Mutating an antibody Fv against emfourin

The target was emfourin, a protealysin inhibitor from Micromonospora.

Target sequence: MTLTRSGGIAGGAETVTVEPDGRWTATGRTGTARTGQLSPADLDRLRALAGSAPSGGGPGRPDVRCADTYTYRLTIDANTVEWADCPSGPQPPAAASALADLLLRAGALR

Starting Fv, with heavy chain (HC) and light chain (LC) each numbered sequentially: VH: EVQLVESGGGLVKPGGSLKLSCAASGFTLGKHLSSWVRQSPEKRLEWVAEVERDSDDTYYPDTLTGRFTISRDNAKNTLYLEMTSLRSEDTAMYYCASAYGDSYYWGQGTLVTVSA VL: DIVMTQSPSSLAVSVGEKVTMSCRSSQSLYDKDFNRNYLAWFQQKPGQSPKMLIYWASKRASGVPDRFTGSGSGTDFTLTISSVQAEDLAVYYCKQFPIGHTFGGGTKLEIK

Folding the sequences together gives this model.
């Protein structure tokens, strides 16, 4: 599983890759790598969310005046969902936003 | 109305210190990437510091290593630049800048002159 | 460090003429994950602060007239003014965001 987040107008992508055993690697805008391990509970939740995650496509990128918001790209088994955290824009599938939130709470995404 | 207002510039001798402020209104500064950019008398623009939204990570060009410190006070919605060991080549108009919406806003600038 | 090179350094045109100016980056500014180029164009009129015209190489910021068009990808970028107006007298800067925040040297536009 791979999640990439871009910081709006300026960019600054952060990419998190999670292995099947729950090991993760994150690279930030400076190329500095971080690594960690999901707890067994977080890994179980990640697997459940990934199993109910996108059937393809998703809402896509916003074309509204939310350019300076975080934009996300989530890839699971060659399926990709893109969204922004723009309140007025298209909302992602609940499983996709929950996966991003899980990685944020686990410290893999900062 | 989005507004950024810099203050704290002035004349300082080489080796001196100065702290600039940038008051923001019309948006929440801490939810966006905020920067200080300076313009030399030759009209060259140079980024000098930034602070990231949320994580509050700070970044500086290598050429300014250790002399400048950016900070943000979210309660006052204000950005700061602390400058130490000032040199004549630091003479410039200093702007604060922030992304917001589909735009990038700049203040009017505050002049820093470093001269013996 | 990424070097941003602008050309020409200056030019003069009459009102109504089309203007193009160039910005070249020493490294690619293309983000393949989001299909974006993190390049912006700024306008600085005499005595004023810079104002962003274009972000992501081709998107107009709010309130920018549609005579301003950004184009290009990777390392080569262009700002075009389709019909120059008197108020377009300014210096135009390109800027990259992803790697060290580098500005170009500027292109000064004068009106004959």
């Amino acid at each position: 599983m791979t999640l990439t987040r871009s910081g709006g107008i300026a960019g600054g992508a952060e990419t998190v890759t999670v292995e099947p055993d729950g090991r993760w690697t994150a690279t930030g805008r400076t190329g500095t790598a971080r690594t960690g391990q999901l707890s067994p509970a977080d890994l179980d939740r990640l697997r459940a969310l990934a199993g109910s995650a996108p059937s393809g496509g998703g809402p896509g990128r916003p074309d509204v005046r939310c350019a300076d918001t975080y934009t996300y790209r989530l890839t699971i088994d060659a399926n990709t969902v893109e969204w922004a955290d723009c309140p007025s824009g298209p909302q992602p599938p609940a499983a996709a936003s929950a996966l991003a939130d899980l990685l944020l709470r686990a410290g893999a995404l900062r | 109305e989005v507004q950024l207002v810099e203050s704290g510039g002035g004349l300082v001798k080489p080796g001196g210190s100065l702290k600039l402020s940038c008051a923001a209104s019309g948006f929440t500064l801490g939810k966006h990437l905020s920067s200080w950019v300076r313009q030399s008398p030759e009209k060259r623009l140079e980024w000098v510091a930034e602070v990231e939204r949320d994580s509050d990570d700070t970044y500086y060009p290598d050429t300014l290593t250790g002399r400048f410190t950016i900070s943000r006070d979210n309660a006052k919605n204000t950005l700061y630049l602390e400058m130490t060991s000032l040199r004549s080549e630091d003479t410039a108009m200093y702007y604060c800048a922030s992304a917001y919406g589909d735009s990038y806003y700049w203040g009017q600038g505050t002049l820093v002159t470093v001269s013996a | 460090d990424i070097v941003m090179t602008q050309s020409p350094s200056s030019l003069a045109v009459s009102v109504g003429e089309k203007v193009t100016m160039s910005c070249r980056s020493s490294q690619s500014l293309y983000d393949k994950d989001f299909n974006r180029n993190y390049l912006a164009w700024f306008q600085q009129k005499p005595g004023q602060s810079p104002k962003m015209l274009i972000y992501w190489a081709s998107k107009r910021a709010s309130g920018v007239p549609d005579r301003f068009t950004g184009s290009g990808s990777g390392t080569d970028f262009t700002l075009t003014i389709s019909s120059v107006q008197a108020e377009d007298l300014a210096v135009y800067y390109c800027k990259q965001f992803p790697i060290g925040h580098t500005f170009g040297g500027g292109t000064k536009l004068e009106i004959k």

Every structure and binding outcome described here was predicted by computation, and none was measured.

The first design changed LC Gly100 to Leu in CDR-L3, and computed binding stayed about the same. Neither residue made a lasting contact with the target, so the added side chain apparently had nothing to rest on. The starting Fv remained the parent sequence.

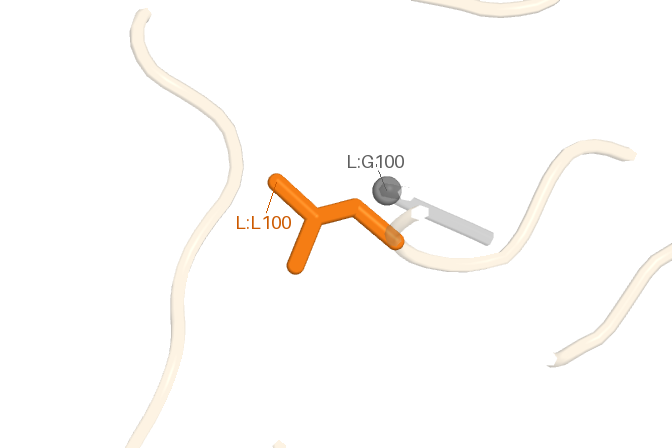
LC Gly100 to Leu, with the old residue gray and the new one orange; target residues, blue in close-ups, are too distant to appear here. Here and below, any dashes link polar atoms that lie close in one sampled model; some don't hold up in repeat predictions, and the text doesn't count them.

The second design combined LC Pro98 to Lys with LC His101 to Asn, both in CDR-L3. The modelled interaction got much stronger. The new side chains did little to explain this: LC Lys98 only grazed target Gly12 and Arg29, where proline had made no steady contact, and LC Asn101 traded the histidine's hydrogen bond to target Arg29 for a faint contact with Ala10.

Elsewhere, HC Leu33 settled against target Ala10, and HC Glu52 gained a salt bridge to target Arg5 and contact with Tyr70, although HC Arg53 lost its bridge to target Asp68. The pair may have let the whole interface seat better, but neither mutation could be credited alone. Both were carried forward in the new parent sequence.

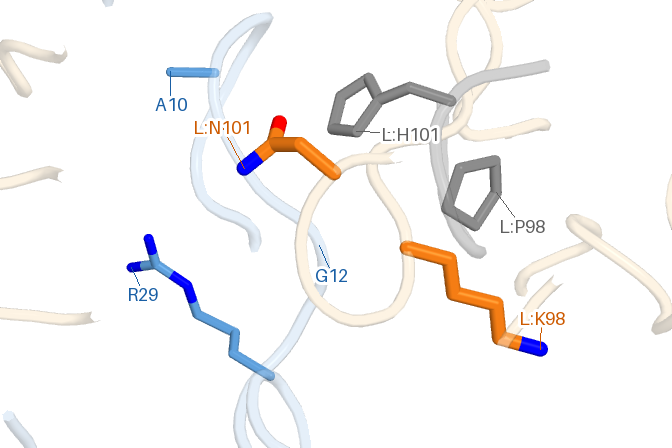
LC Pro98 to Lys and LC His101 to Asn, with target Ala10, Gly12 and Arg29.

Next, framework residue LC Tyr55 went to Leu, together with LC Lys98 to Ser. Computed binding went down sharply. The tyrosine had covered target Ile9 and Ala67, whereas leucine reached only Ile9, and neighbouring LC Trp56 lost its own packing there. Serine kept the lysine's marginal contacts, so the missing aromatic ring seemed the likelier cause.

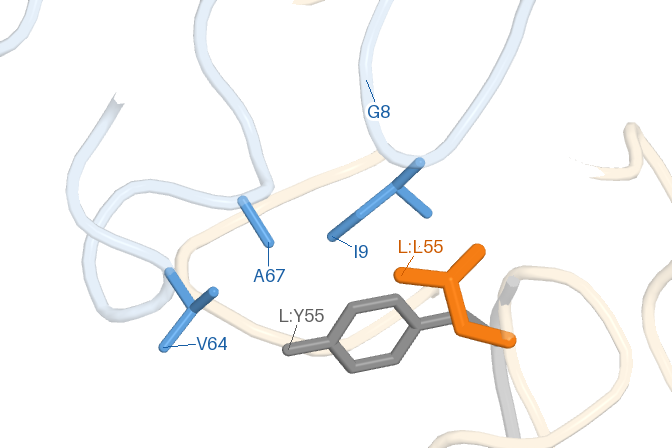
LC Tyr55 to Leu, with target Gly8, Ile9, Val64 and Ala67.

A design pairing HC Tyr100 to Lys in CDR-H3 with LC Phe97 to Leu in CDR-L3 came out behind in the prediction. The HC position only brushed target Asp68 either way. LC Leu97 kept the contacts with target Ala10 and Gly11 and the backbone hydrogen bond to Gly12, but no longer reached Ile9. Poorer coverage of that hydrophobic side chain was a plausible reason, though the mutations were not tested separately.

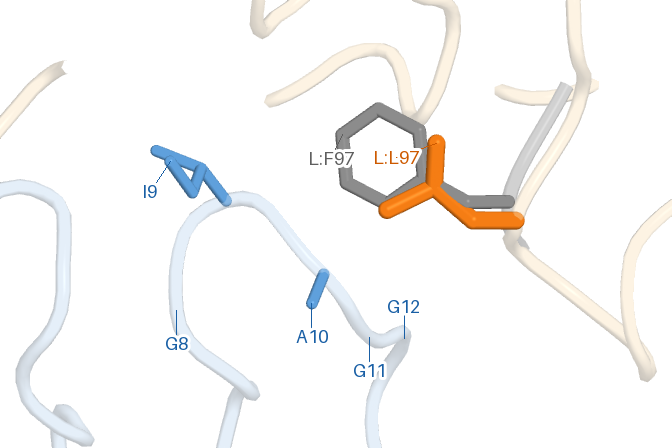
LC Phe97 to Leu beside the target stretch from Gly8 to Gly12.

Mutating LC Asp31 to Ile in CDR-L1 left the modelled interaction essentially unchanged. Isoleucine rested against target Ala13, which aspartate had hardly reached, and LC Asp33 gained contact with target Thr4. However, LC Arg36 lost its hydrogen bond to target Thr71, perhaps cancelling those gains. The mutation was not kept.

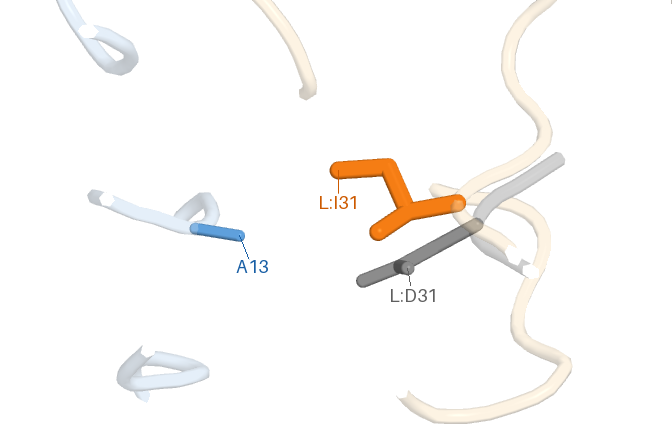
LC Asp31 to Ile next to target Ala13.

HC Ser55 to Lys in CDR-H2, made along with LC Tyr55 to Asn, was predicted to diminish binding. The lysine lay against target Leu104 rather than Arg110, and the nearby salt bridges from HC Glu52 to target Arg5 and HC Arg53 to target Asp85 disappeared, with HC Arg53 turning to target Asp68. The small, polar asparagine only skimmed target Ile9 and Ala10 and left Ala67. Either mutation could have been responsible.

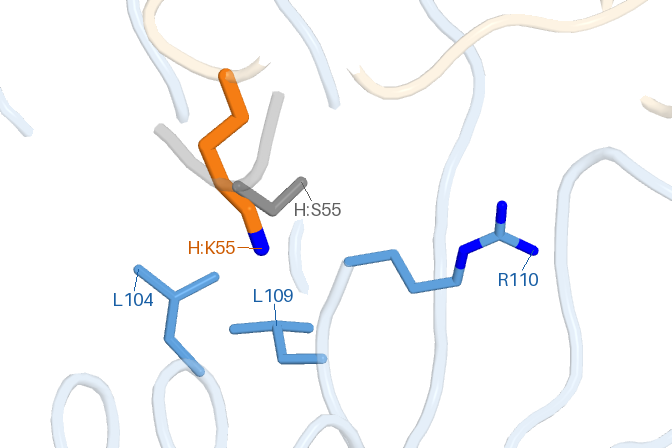
HC Ser55 to Lys, with target Leu104, Leu109 and Arg110.

With HC Asp57 to Arg alone, also in CDR-H2, the modelled interaction got weaker. Aspartate had formed a salt bridge with target Arg110. Arginine found a new partner in target Glu14, lay along Leu109 and Arg110 and hydrogen bonded to the latter's backbone, but it also brought positive charge close to target Arg5. This arginine-rich patch seemed to prefer an acid, despite the new contacts.

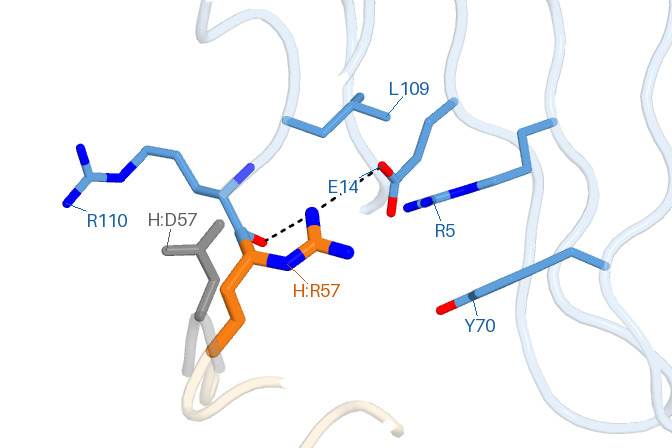
HC Asp57 to Arg among target Arg5, Glu14, Tyr70, Leu109 and Arg110.

The next design carried HC Leu33 to His in CDR-H1 and LC Ile99 to Trp in CDR-L3, and it came out level in the prediction. Histidine preserved the contact with target Ala10 and added a backbone hydrogen bond to Asp68. Tryptophan, for all its bulk, gave up the isoleucine's packing against target Thr30 and Gly31 and met that loop only loosely. Gains and losses may have balanced, and the parent sequence was retained.

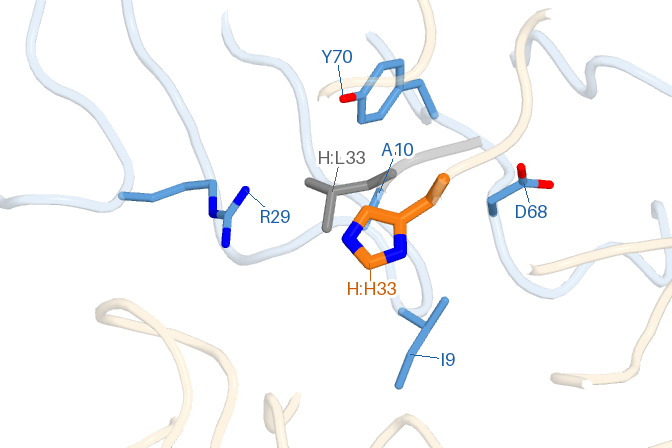
HC Leu33 to His, with target Ile9, Ala10, Arg29, Asp68 and Tyr70.

When HC Glu50 to Gln in CDR-H2 was combined with LC Lys98 to Tyr, computed binding fell steeply. The neutral glutamine lost the salt bridge to target Arg29 and hydrogen bonded to the Ala10 backbone instead. The tyrosine engaged target Arg29 more closely than lysine had, but the Fv shifted, and HC Glu52 lost its bridges to target Arg5 and Arg29. Disrupted charge pairing probably contributed, and new LC salt bridges did not make up for it.

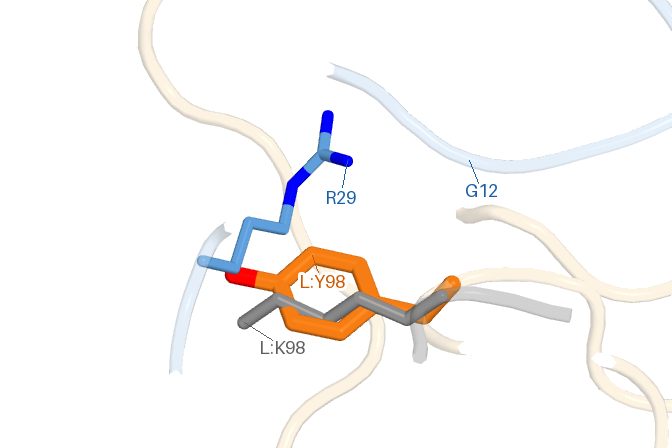
LC Lys98 to Tyr, with target Gly12 and Arg29.

LC Arg36 to Pro in CDR-L1 made the modelled interaction far weaker. In the parent sequence, this arginine hydrogen bonded to target Ser6 and Thr71, while proline managed only a glancing contact with target Arg65. Proline cannot donate hydrogen bonds and restricts the backbone, so it may also have distorted the loop. Consistent with that, the LC Asp33 backbone switched partners from target Arg61 to Arg73.

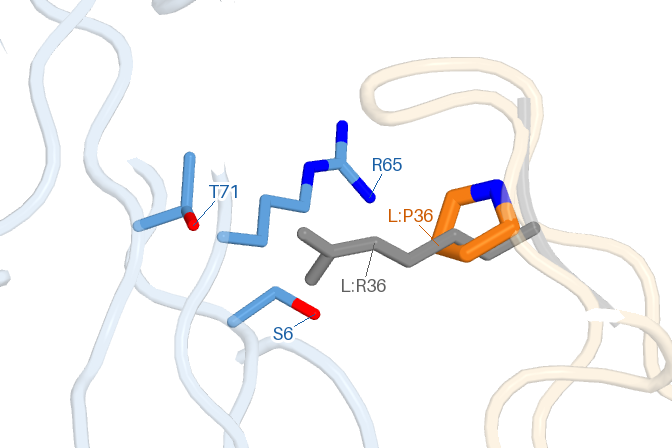
LC Arg36 to Pro, with target Ser6, Arg65 and Thr71.

Another design joined HC Arg53 to Val in CDR-H2 with LC Tyr55 to Asp, and it came out far behind in the prediction. The Fv could not be placed reliably on the target, so there were no new contacts to interpret. The arginine had leaned on target Tyr70, hydrogen bonded to Tyr72 and paired with Asp85. Removing it while putting a charge beside the nonpolar target Ile9 and Ala67 plausibly damaged both regions at once.

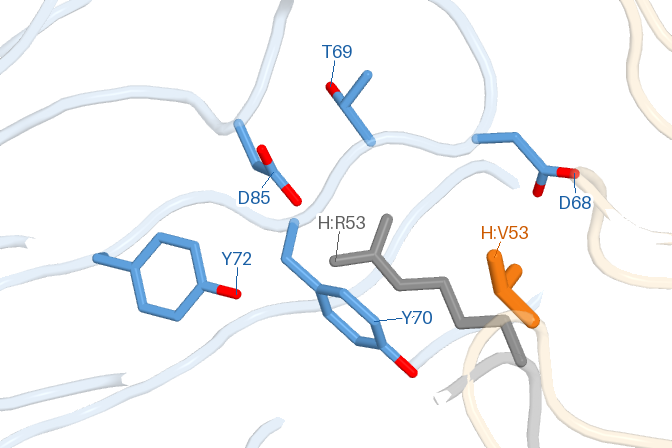
HC Arg53 to Val, with target Asp68, Tyr70, Tyr72 and Asp85.

LC Tyr38 to Gln in CDR-L1 and LC Lys98 to Gln were together predicted to diminish binding. The tyrosine had hydrogen bonded to target Ser6 and lain against Gly12, but its replacement made only slight contacts there. LC Gln98 stayed as peripheral as the lysine, which pointed toward the loss of LC Tyr38 without proving it.

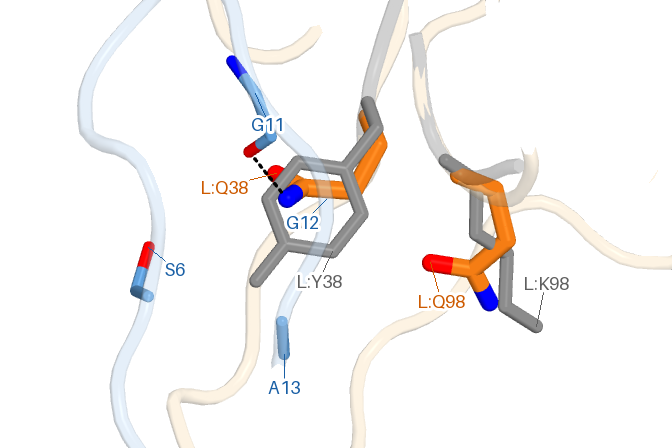
LC Tyr38 to Gln and LC Lys98 to Gln, with target Ser6, Gly11, Gly12 and Ala13.

Changing LC Tyr38 to Phe by itself left computed binding about where it was. The hydrogen bond to target Ser6 went with the hydroxyl, but the ring sat against target Gly12 and Ala13, and HC Tyr59 gained a hydrogen bond to target Arg110. Read alongside the glutamine design, this suggested that the ring mattered more than the hydroxyl, as glycine leaves backbone exposed for a flat ring to cover. The parent sequence kept tyrosine.

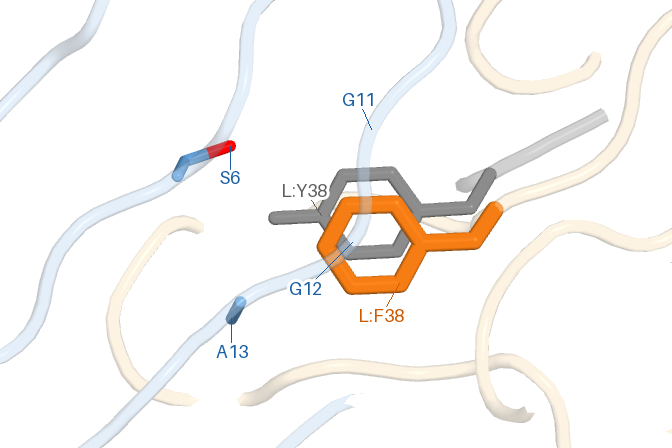
LC Tyr38 to Phe, with target Ser6, Gly11, Gly12 and Ala13.

LC Gly100 to Leu was then made in the current parent sequence, where it was predicted to boost binding. Here the glycine already shared a backbone hydrogen bond with target Arg29. Leucine kept that bond and added packing against target Arg29 and Thr30. The earlier CDR-L3 mutations had presumably brought this position within reach of the target, giving a hydrophobic side chain a surface to cover. This design became the parent sequence.

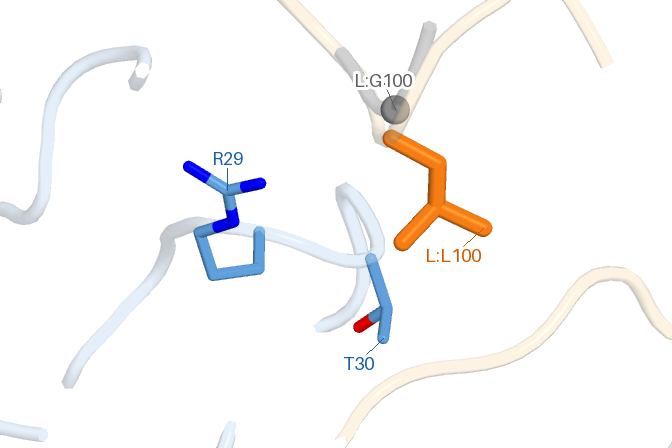
LC Gly100 to Leu, with target Arg29 and Thr30.

LC Phe34 to Leu in CDR-L1 made no appreciable difference to the modelled interaction. Leucine still lay across target Thr4, Ser6, Thr71 and Arg73 and kept the backbone hydrogen bond to Arg61, while exchanging packing with target Arg5 and Tyr72 for packing with Arg61. A smaller hydrophobic residue seemed adequate on these strands, but it was not adopted.

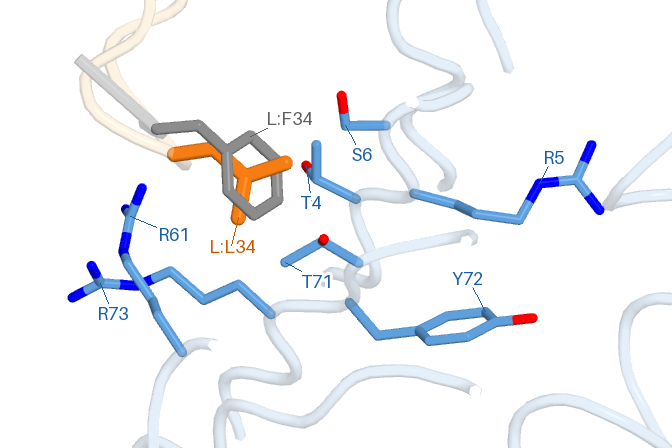
LC Phe34 to Leu, with target Thr4 to Ser6, Arg61 and Thr71 to Arg73.

With HC Ser55 to Asp in CDR-H2 and HC Tyr104 to Phe in CDR-H3, computed binding went down. Aspartate lost the serine's contact with target Arg110 and only brushed Leu104, while phenylalanine left target Ala10 and scarcely reached Ile9. HC Glu52 also lost its bridge to target Arg5. Crowding another acid into an acidic loop may have been costly, but so may removing the tyrosine hydroxyl.

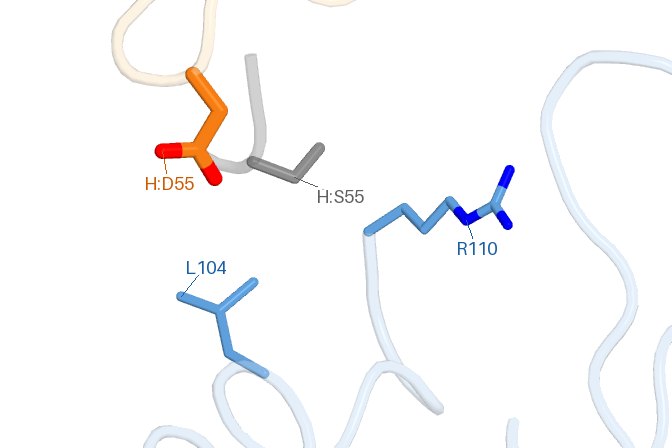
HC Ser55 to Asp, with target Leu104 and Arg110.

The best design overall carried LC Pro98 to Lys, LC Gly100 to Leu and LC His101 to Asn. It came out far ahead of the starting Fv in the prediction, with a confidently modelled interface.

Final sequence: VH: EVQLVESGGGLVKPGGSLKLSCAASGFTLGKHLSSWVRQSPEKRLEWVAEVERDSDDTYYPDTLTGRFTISRDNAKNTLYLEMTSLRSEDTAMYYCASAYGDSYYWGQGTLVTVSA VL: DIVMTQSPSSLAVSVGEKVTMSCRSSQSLYDKDFNRNYLAWFQQKPGQSPKMLIYWASKRASGVPDRFTGSGSGTDFTLTISSVQAEDLAVYYCKQFKILNTFGGGTKLEIK

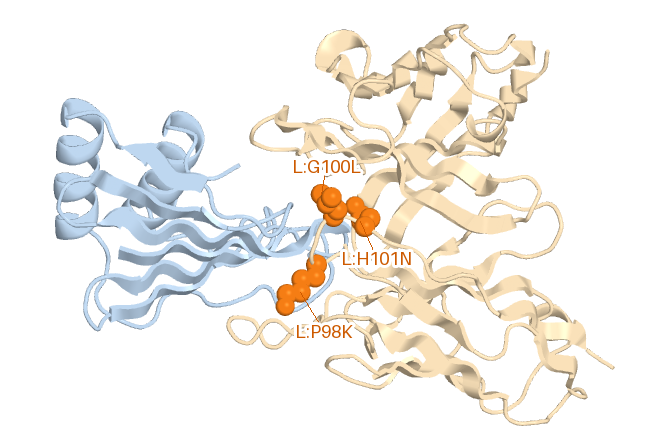
The final complex, with the target pale blue, the binder pale orange and the mutated side chains as orange spheres.

Overall, the predictions favored acidic residues facing the target's arginines: HC Glu50 at target Arg29, HC Glu52 and HC Asp54 at target Arg5, and HC Asp57 at target Arg110. HC Arg53 supplied the opposite charge for target Asp85. Placement appeared to matter more than net charge, since designs with either Lys or Asp replacing HC Ser55 fell behind, each alongside another mutation.

Along the target stretch from Gly8 to Gly12, they favored aromatic rings at LC Tyr38, LC Tyr55 and LC Phe97, with the unmutated LC Trp56 beside them. Every design replacing LC Tyr55 lost ground, though none changed it alone. On the target's strands, they favored hydrogen bonds from LC Arg36 and a hydrophobic residue, Phe or Leu, at LC position 34. In CDR-L3 they favored LC Lys98 and LC Asn101 as a pair, with LC Leu100 helping only once that pair was present. The changes to avoid, by these predictions, were proline at LC position 36, charge reversal at HC Asp57 and, less certainly, removing the charges of HC Glu50 and HC Arg53 or the rings that covered the target's glycine-rich stretch.